# Designing a minibinder for a chorismate mutase domain

An exposed leucine stands out near the end of one target helix, ringed by hydrophobic side chains of the starting binder. It belongs to a helical site with a nonpolar center and charged edges on a chorismate mutase domain-containing protein from Amycolatopsis. The binder is an 89-residue minibinder. All structures and binding effects here are computed predictions, not laboratory measurements.

Target sequence: MPEQQGTLDFRTDRARIDQLDQSIIALLRQRLEISRSIQQRRTETGGARIAEGREEAVIGRYRDALGGTGGALAETLLRLCRGTEPGRTRP

Starting binder sequence: MNRKEALEAMIRVFAKYASPEDAEEGGEKAERIFSKYKGREAAIKAFMIMSLRLIEGGISEENFRKFTSEFEDVYDAYEAYLDANGLNQ

Every replacement is in the binder. Each design is made from, and compared with, the baseline, meaning the best design so far.

## 1. What does Ser51→Asp/Tyr75→Trp do?

Ser51 rests against the target's Leu73, while Tyr75 packs on the target's Leu80 and hydrogen-bonds to its backbone. The pair is predicted to impair binding severely and is dropped. Both new residues keep the packing, but the hydrogen bond goes, along with several contacts elsewhere. Placing a carboxylate against leucine is probably costly, though either replacement could be responsible.

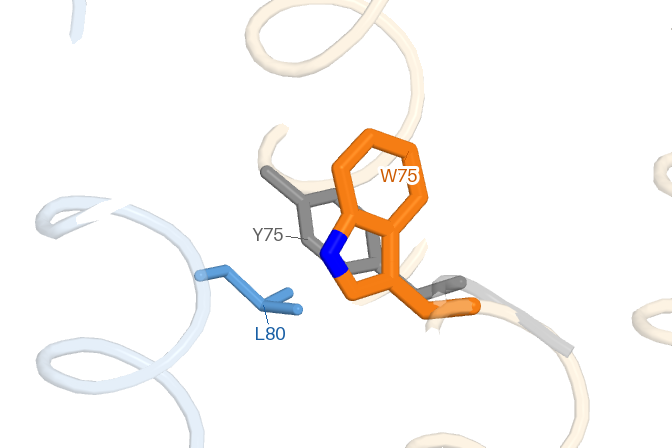
Tyr75→Trp beside the target's Leu80, with the old side chain in gray, the new one in orange and target residues in blue. In every panel, a dashed line is a polar contact in that particular model; the text goes by what most predictions agree on, which may be fewer bonds.

## 2. How does Phe47→His fare?

Phe47, in the binder's third helix, lies across the target's Leu73, Thr76, Leu77 and Leu80. Predicted affinity falls sharply, so phenylalanine stays. The variant cannot be placed on the target with confidence. Histidine's polar ring is likely a poor match for this leucine-rich patch.

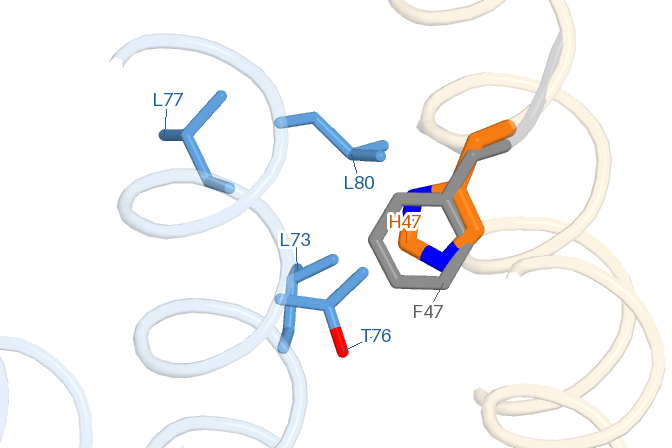
Phe47→His with the target's Leu73, Thr76, Leu77 and Leu80.

## 3. What comes of Ile49→Tyr/Leu52→Asp?

Ile49 contacts the target's Asp21 and Ile25, and Leu52 contacts its Ile24. The modelled interface deteriorates, and neither replacement is kept. Tyr49 finds no stable partner, and Asp52 sits near the like-charged Asp21. The binder shifts, and its Lys29 loses salt bridges to the target's Asp18 and Asp21. Repulsion and lost packing plausibly both contribute.

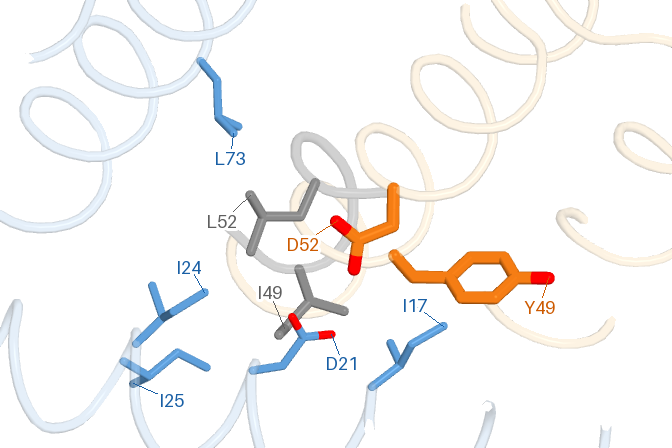
Ile49→Tyr/Leu52→Asp near the target's Asp21, Ile24 and Ile25.

## 4. What happens with Ser51→Phe?

Ser51 presents a small side chain to the target's Leu73. Its replacement is computed to be highly unfavorable and is discarded. No reliable binding arrangement emerges. Although phenylalanine is chemically suited to leucine, there is probably no room for it. Together with the aspartate design, this suggests a position for something small and uncharged.

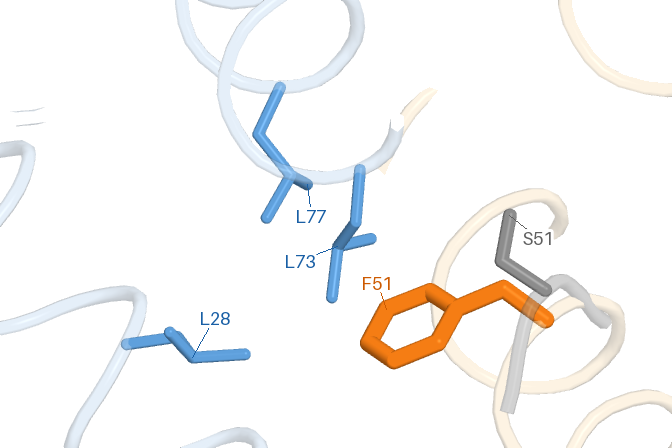
Ser51→Phe among the target's Leu28, Leu73 and Leu77.

## 5. Does Arg40→Val/Glu79→Gln change anything?

Arg40 grazes the target's Gly83, while Glu79 packs on the target's Thr84 and hydrogen-bonds to its backbone. Predicted affinity is about the same, and the baseline stands. Val40 brushes the target's Arg36, and Gln79 still hydrogen-bonds to Thr84, though the binder's Leu52 loses its packing on Ile24. Neither original charge appears essential.

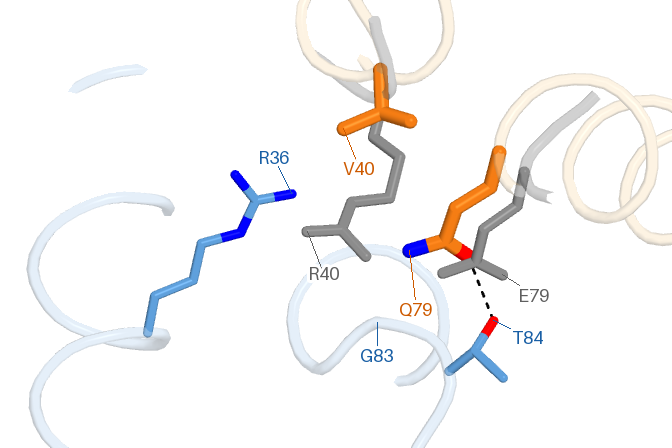
Arg40→Val/Glu79→Gln near the target's Arg36, Gly83 and Thr84.

## 6. What is the effect of Phe47→Ser?

The Phe47 ring covers the target's Leu73, Thr76, Leu77 and Leu80. Serine is expected to hurt binding and is not adopted. It only just reaches Leu80, and the binder's Ile44 and Phe71 lose their packing on Cys81 and Leu80, respectively. Both substitutes point to a need for nonpolar bulk, although the contacts do not explain why histidine fares worse.

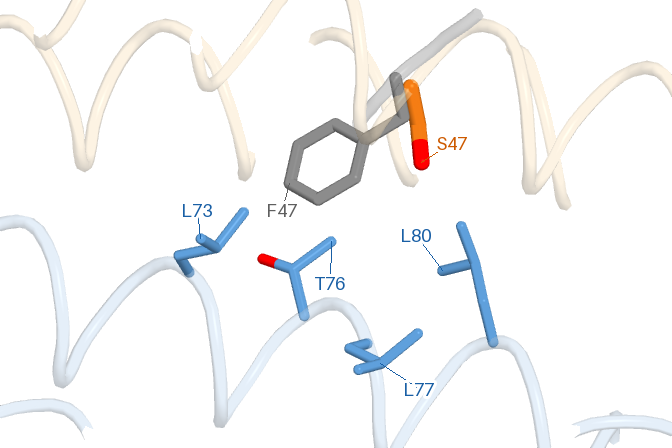
Phe47→Ser facing the target's Leu73, Thr76, Leu77 and Leu80.

## 7. Where does Ser35→Ala/Ala77→Glu lead?

Ser35, in the binder's second helix, and Ala77, in its fourth, have no lasting contact with the target. The pair is computed to be neutral, leaving the baseline in place. The new side chains also stay clear of the target, which probably explains the tolerance.

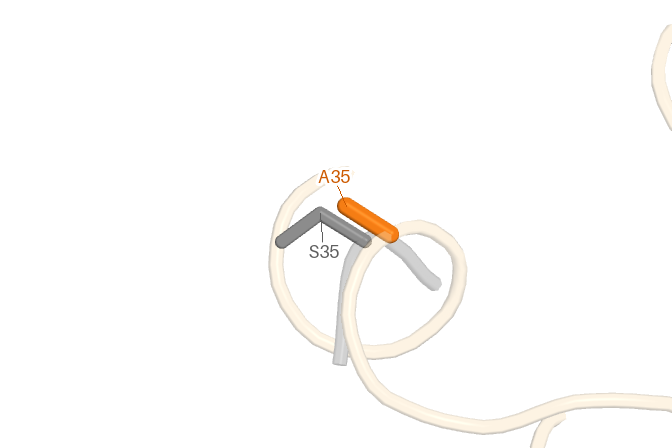
Ser35→Ala, with no target residue near enough to be drawn.

## 8. What follows from Ser60→Ala/Asp76→Arg?

Ser60, in a loop, lightly touches the target's Thr69, and Asp76 forms a salt bridge with the target's Arg79. The modelled interface rates much as before, so the baseline remains. Ala60 keeps its light contact, while Arg76 merely skims Arg79. The binder's Glu72 trades contact with Thr76 for packing on Leu80. The Asp76 bridge seems dispensable, perhaps because Glu72 also pairs with Arg79.

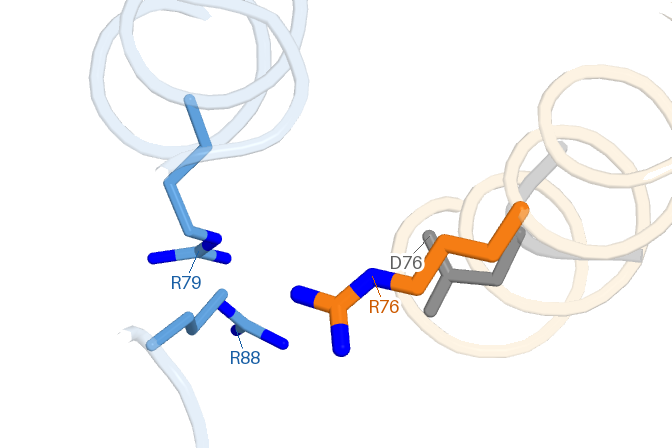
Asp76→Arg with the target's Arg79 and Arg88.

## 9. How does Ile59→Leu/Glu79→Ser compare?

Ile59, also in the loop, grazes the target's Thr69, and Glu79 packs on and hydrogen-bonds to the target's Thr84. The pair is predicted to improve binding and becomes the baseline. Leu59 touches Thr69 just as lightly, and Ser79 makes no regular target contact. The contacts do not account for the gain, and neither replacement can be credited alone.

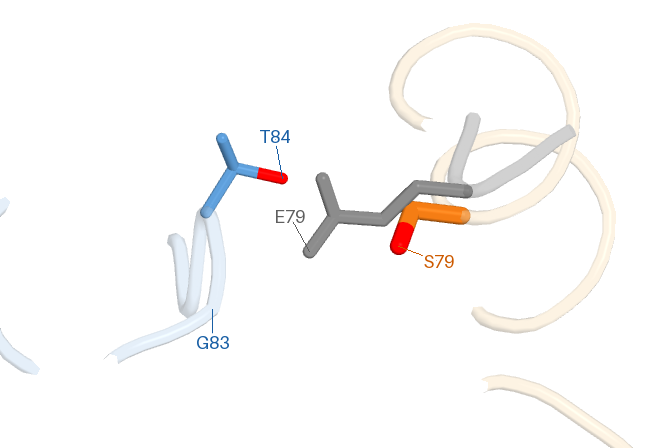
Glu79→Ser near the target's Gly83 and Thr84.

## 10. What does Ile33→Val/Arg53→Glu bring?

Ile33 leans on the target's Ile25, and Arg53 forms a salt bridge with the target's Asp21. Predicted affinity falls, and the pair is set aside. Neither new residue holds a contact, and the binder's Ile49 no longer packs on Asp21. Valine is probably too short and glutamate cannot pair with aspartate, but their separate costs are unknown.

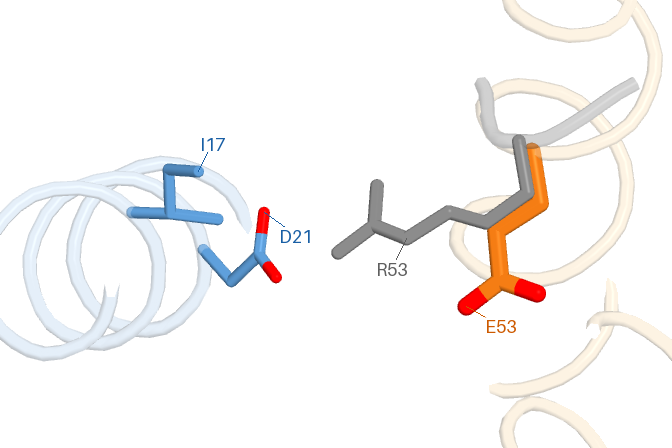
Arg53→Glu near the target's Ile17 and Asp21.

## 11. How does the binder respond to Glu41→Pro?

Glu41, early in the third helix, forms a salt bridge with the target's Arg29. Proline is expected to hurt binding badly, so glutamate is retained. The variant has no dependable placement on the target. Proline removes the charge and lacks a backbone amide hydrogen, so it may also distort the helix that carries much of the interface.

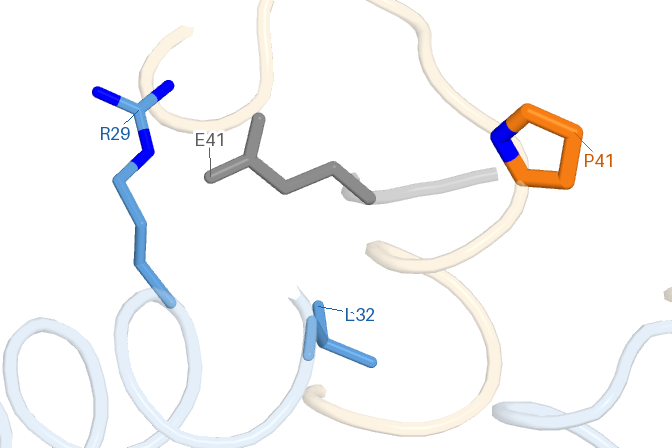
Glu41→Pro, overlaid on the earlier design's pose, with the target's Arg29 and Leu32.

## 12. What results from Leu52→Tyr/Arg65→Glu?

In this baseline, Leu52 only brushes the target's Ile24 and Leu73. Arg65 packs on the target's Ala72 and pairs with its Glu75. The modelled interface deteriorates greatly, and both replacements are dropped. Tyr52 has no settled contact, Glu65 scarcely reaches Ala72, and the binder's Arg53 loses its bridge to Asp21. A poorly fitting ring, an acid near Glu75, or both could be the cause.

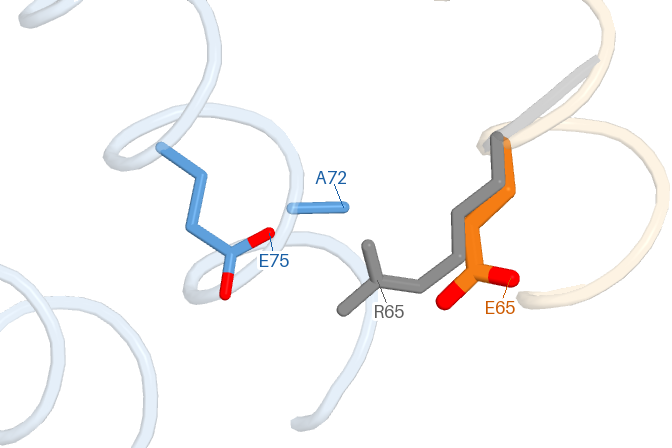
Arg65→Glu beside the target's Ala72 and Glu75.

## 13. What happens with Lys45→Met?

Lys45 packs on the target's Ile25 and hydrogen-bonds to its backbone, but lies near the target's positively charged Arg29. Predicted affinity rises, and methionine joins the baseline. Met45 gives up the hydrogen bond and packs on both Ile25 and Arg29, while the binder's Glu41 gains a salt bridge with Arg36. A long, neutral side chain likely relieves repulsion while preserving nonpolar contact.

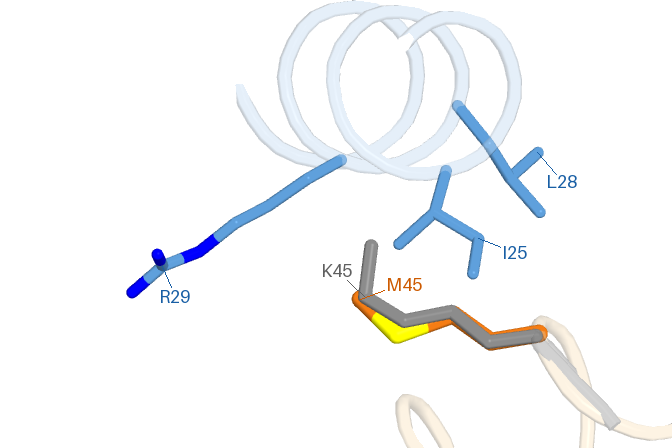
Lys45→Met with the target's Ile25, Leu28 and Arg29.

## 14. How does Arg65→Met fare?

Arg65 rests on the target's Ala72 and forms a salt bridge with its Glu75. Methionine is predicted to leave binding essentially unchanged and is not carried forward. Met65 just grazes Ala72, and the binder's Glu72 loses contact with Thr76. The bridge appears optional, so its loss alone is unlikely to explain design 12.

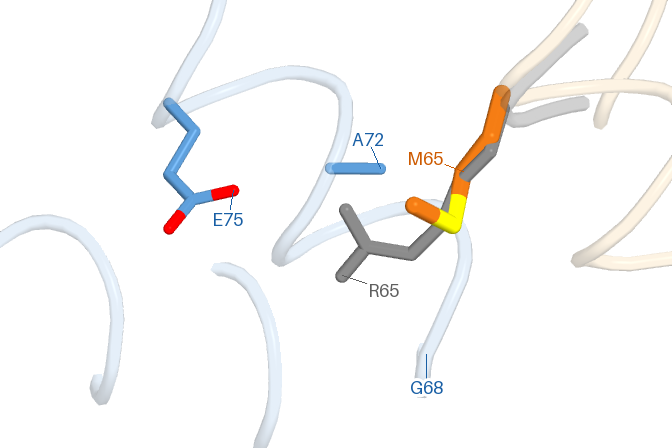
Arg65→Met near the target's Gly68, Ala72 and Glu75.

## 15. What does Glu41→Lys/Phe64→Asn do?

Glu41 now packs on the target's Leu32 and pairs with its Arg36. Phe64 spans the target's Thr69, Ala72 and Leu73. The combination is computed to be strongly unfavorable, and the baseline holds. Lys41 keeps Leu32 but loses the bridge, and Asn64 retains only Thr69. The binder's Ile55 gains contact with Leu73 as Phe47 loses it, and nearby packing on Gly68 and Ala72 disappears. Charge reversal and lost aromatic cover may each matter.

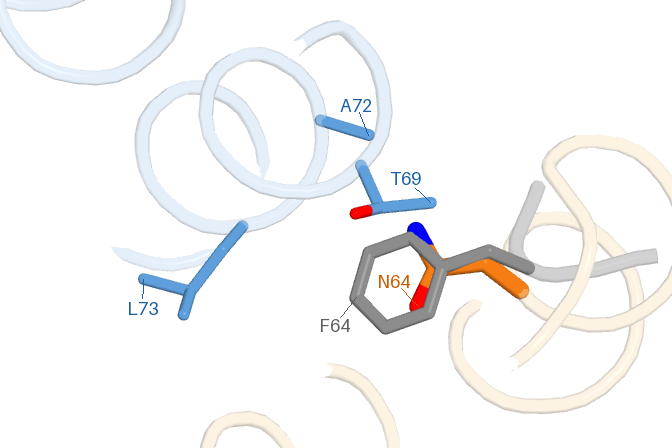
Phe64→Asn with the target's Thr69, Ala72 and Leu73.

## 16. What comes of Ile49→Leu/Ser60→Ala?

Ile49 sits against the target's Asp21 and Ile25, and Ser60 skims its Thr69. Predicted affinity hardly moves, so the baseline is kept. Both new residues reproduce the old contacts. Leucine probably fits because it matches isoleucine in size and character, unlike the earlier tyrosine.

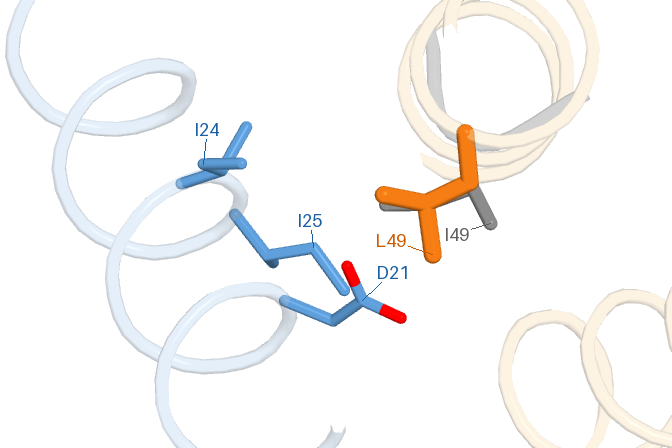
Ile49→Leu beside the target's Asp21, Ile24 and Ile25.

## What does this target want from a binder?

The best design overall is design 13, carrying Lys45→Met/Ile59→Leu/Glu79→Ser. It is predicted to bind far better than the start, and its interface is modelled with confidence.

Final binder sequence: MNRKEALEAMIRVFAKYASPEDAEEGGEKAERIFSKYKGREAAIMAFMIMSLRLIEGGLSEENFRKFTSEFEDVYDAYSAYLDANGLNQ

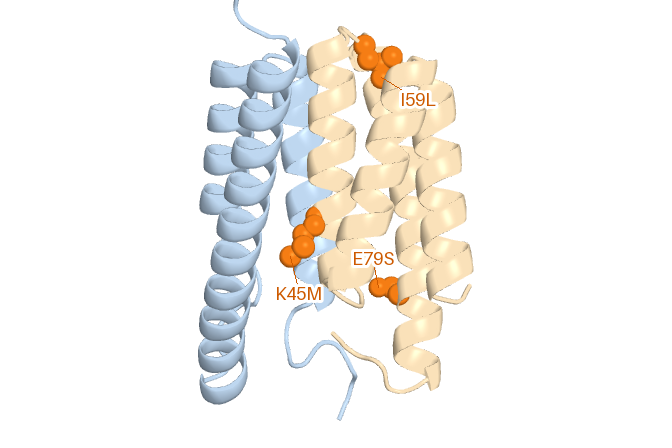
The whole final complex, with the target in pale blue, the binder in pale orange and side chains that differ from the start as orange spheres.

The predictions favor a hydrophobic center built on the binder's third and fourth helices. Phe47 has the clearest support, covering the target's Leu73, Leu77 and Leu80. The binder's Ile44, Met48, Phe64, Phe71 and Tyr75 surround it, though none is tested alone. Position 51 appears to need a small, uncharged side chain, and aliphatic residues seem to suit positions 33, 49 and 52, facing the target's Ile24 and Ile25.

At the edges, the predictions favor neutral methionine at binder position 45 beside the target's Arg29. They are also consistent with keeping Glu41 near the target's arginines, and Lys29 and Arg53 near its Asp21. The salt bridges from the binder's Arg65 and Asp76 look optional, as does contact between position 79 and the target's Thr84.

On these predictions, the things to avoid are polar substitutes for Phe47, a bulky ring at 51 and proline at 41. Evidence from paired replacements also argues, less firmly, against acids at 51, 52, 53 and 65, tyrosine at 49 or 52, tryptophan at 75, lysine at 41 and a small polar residue at 64.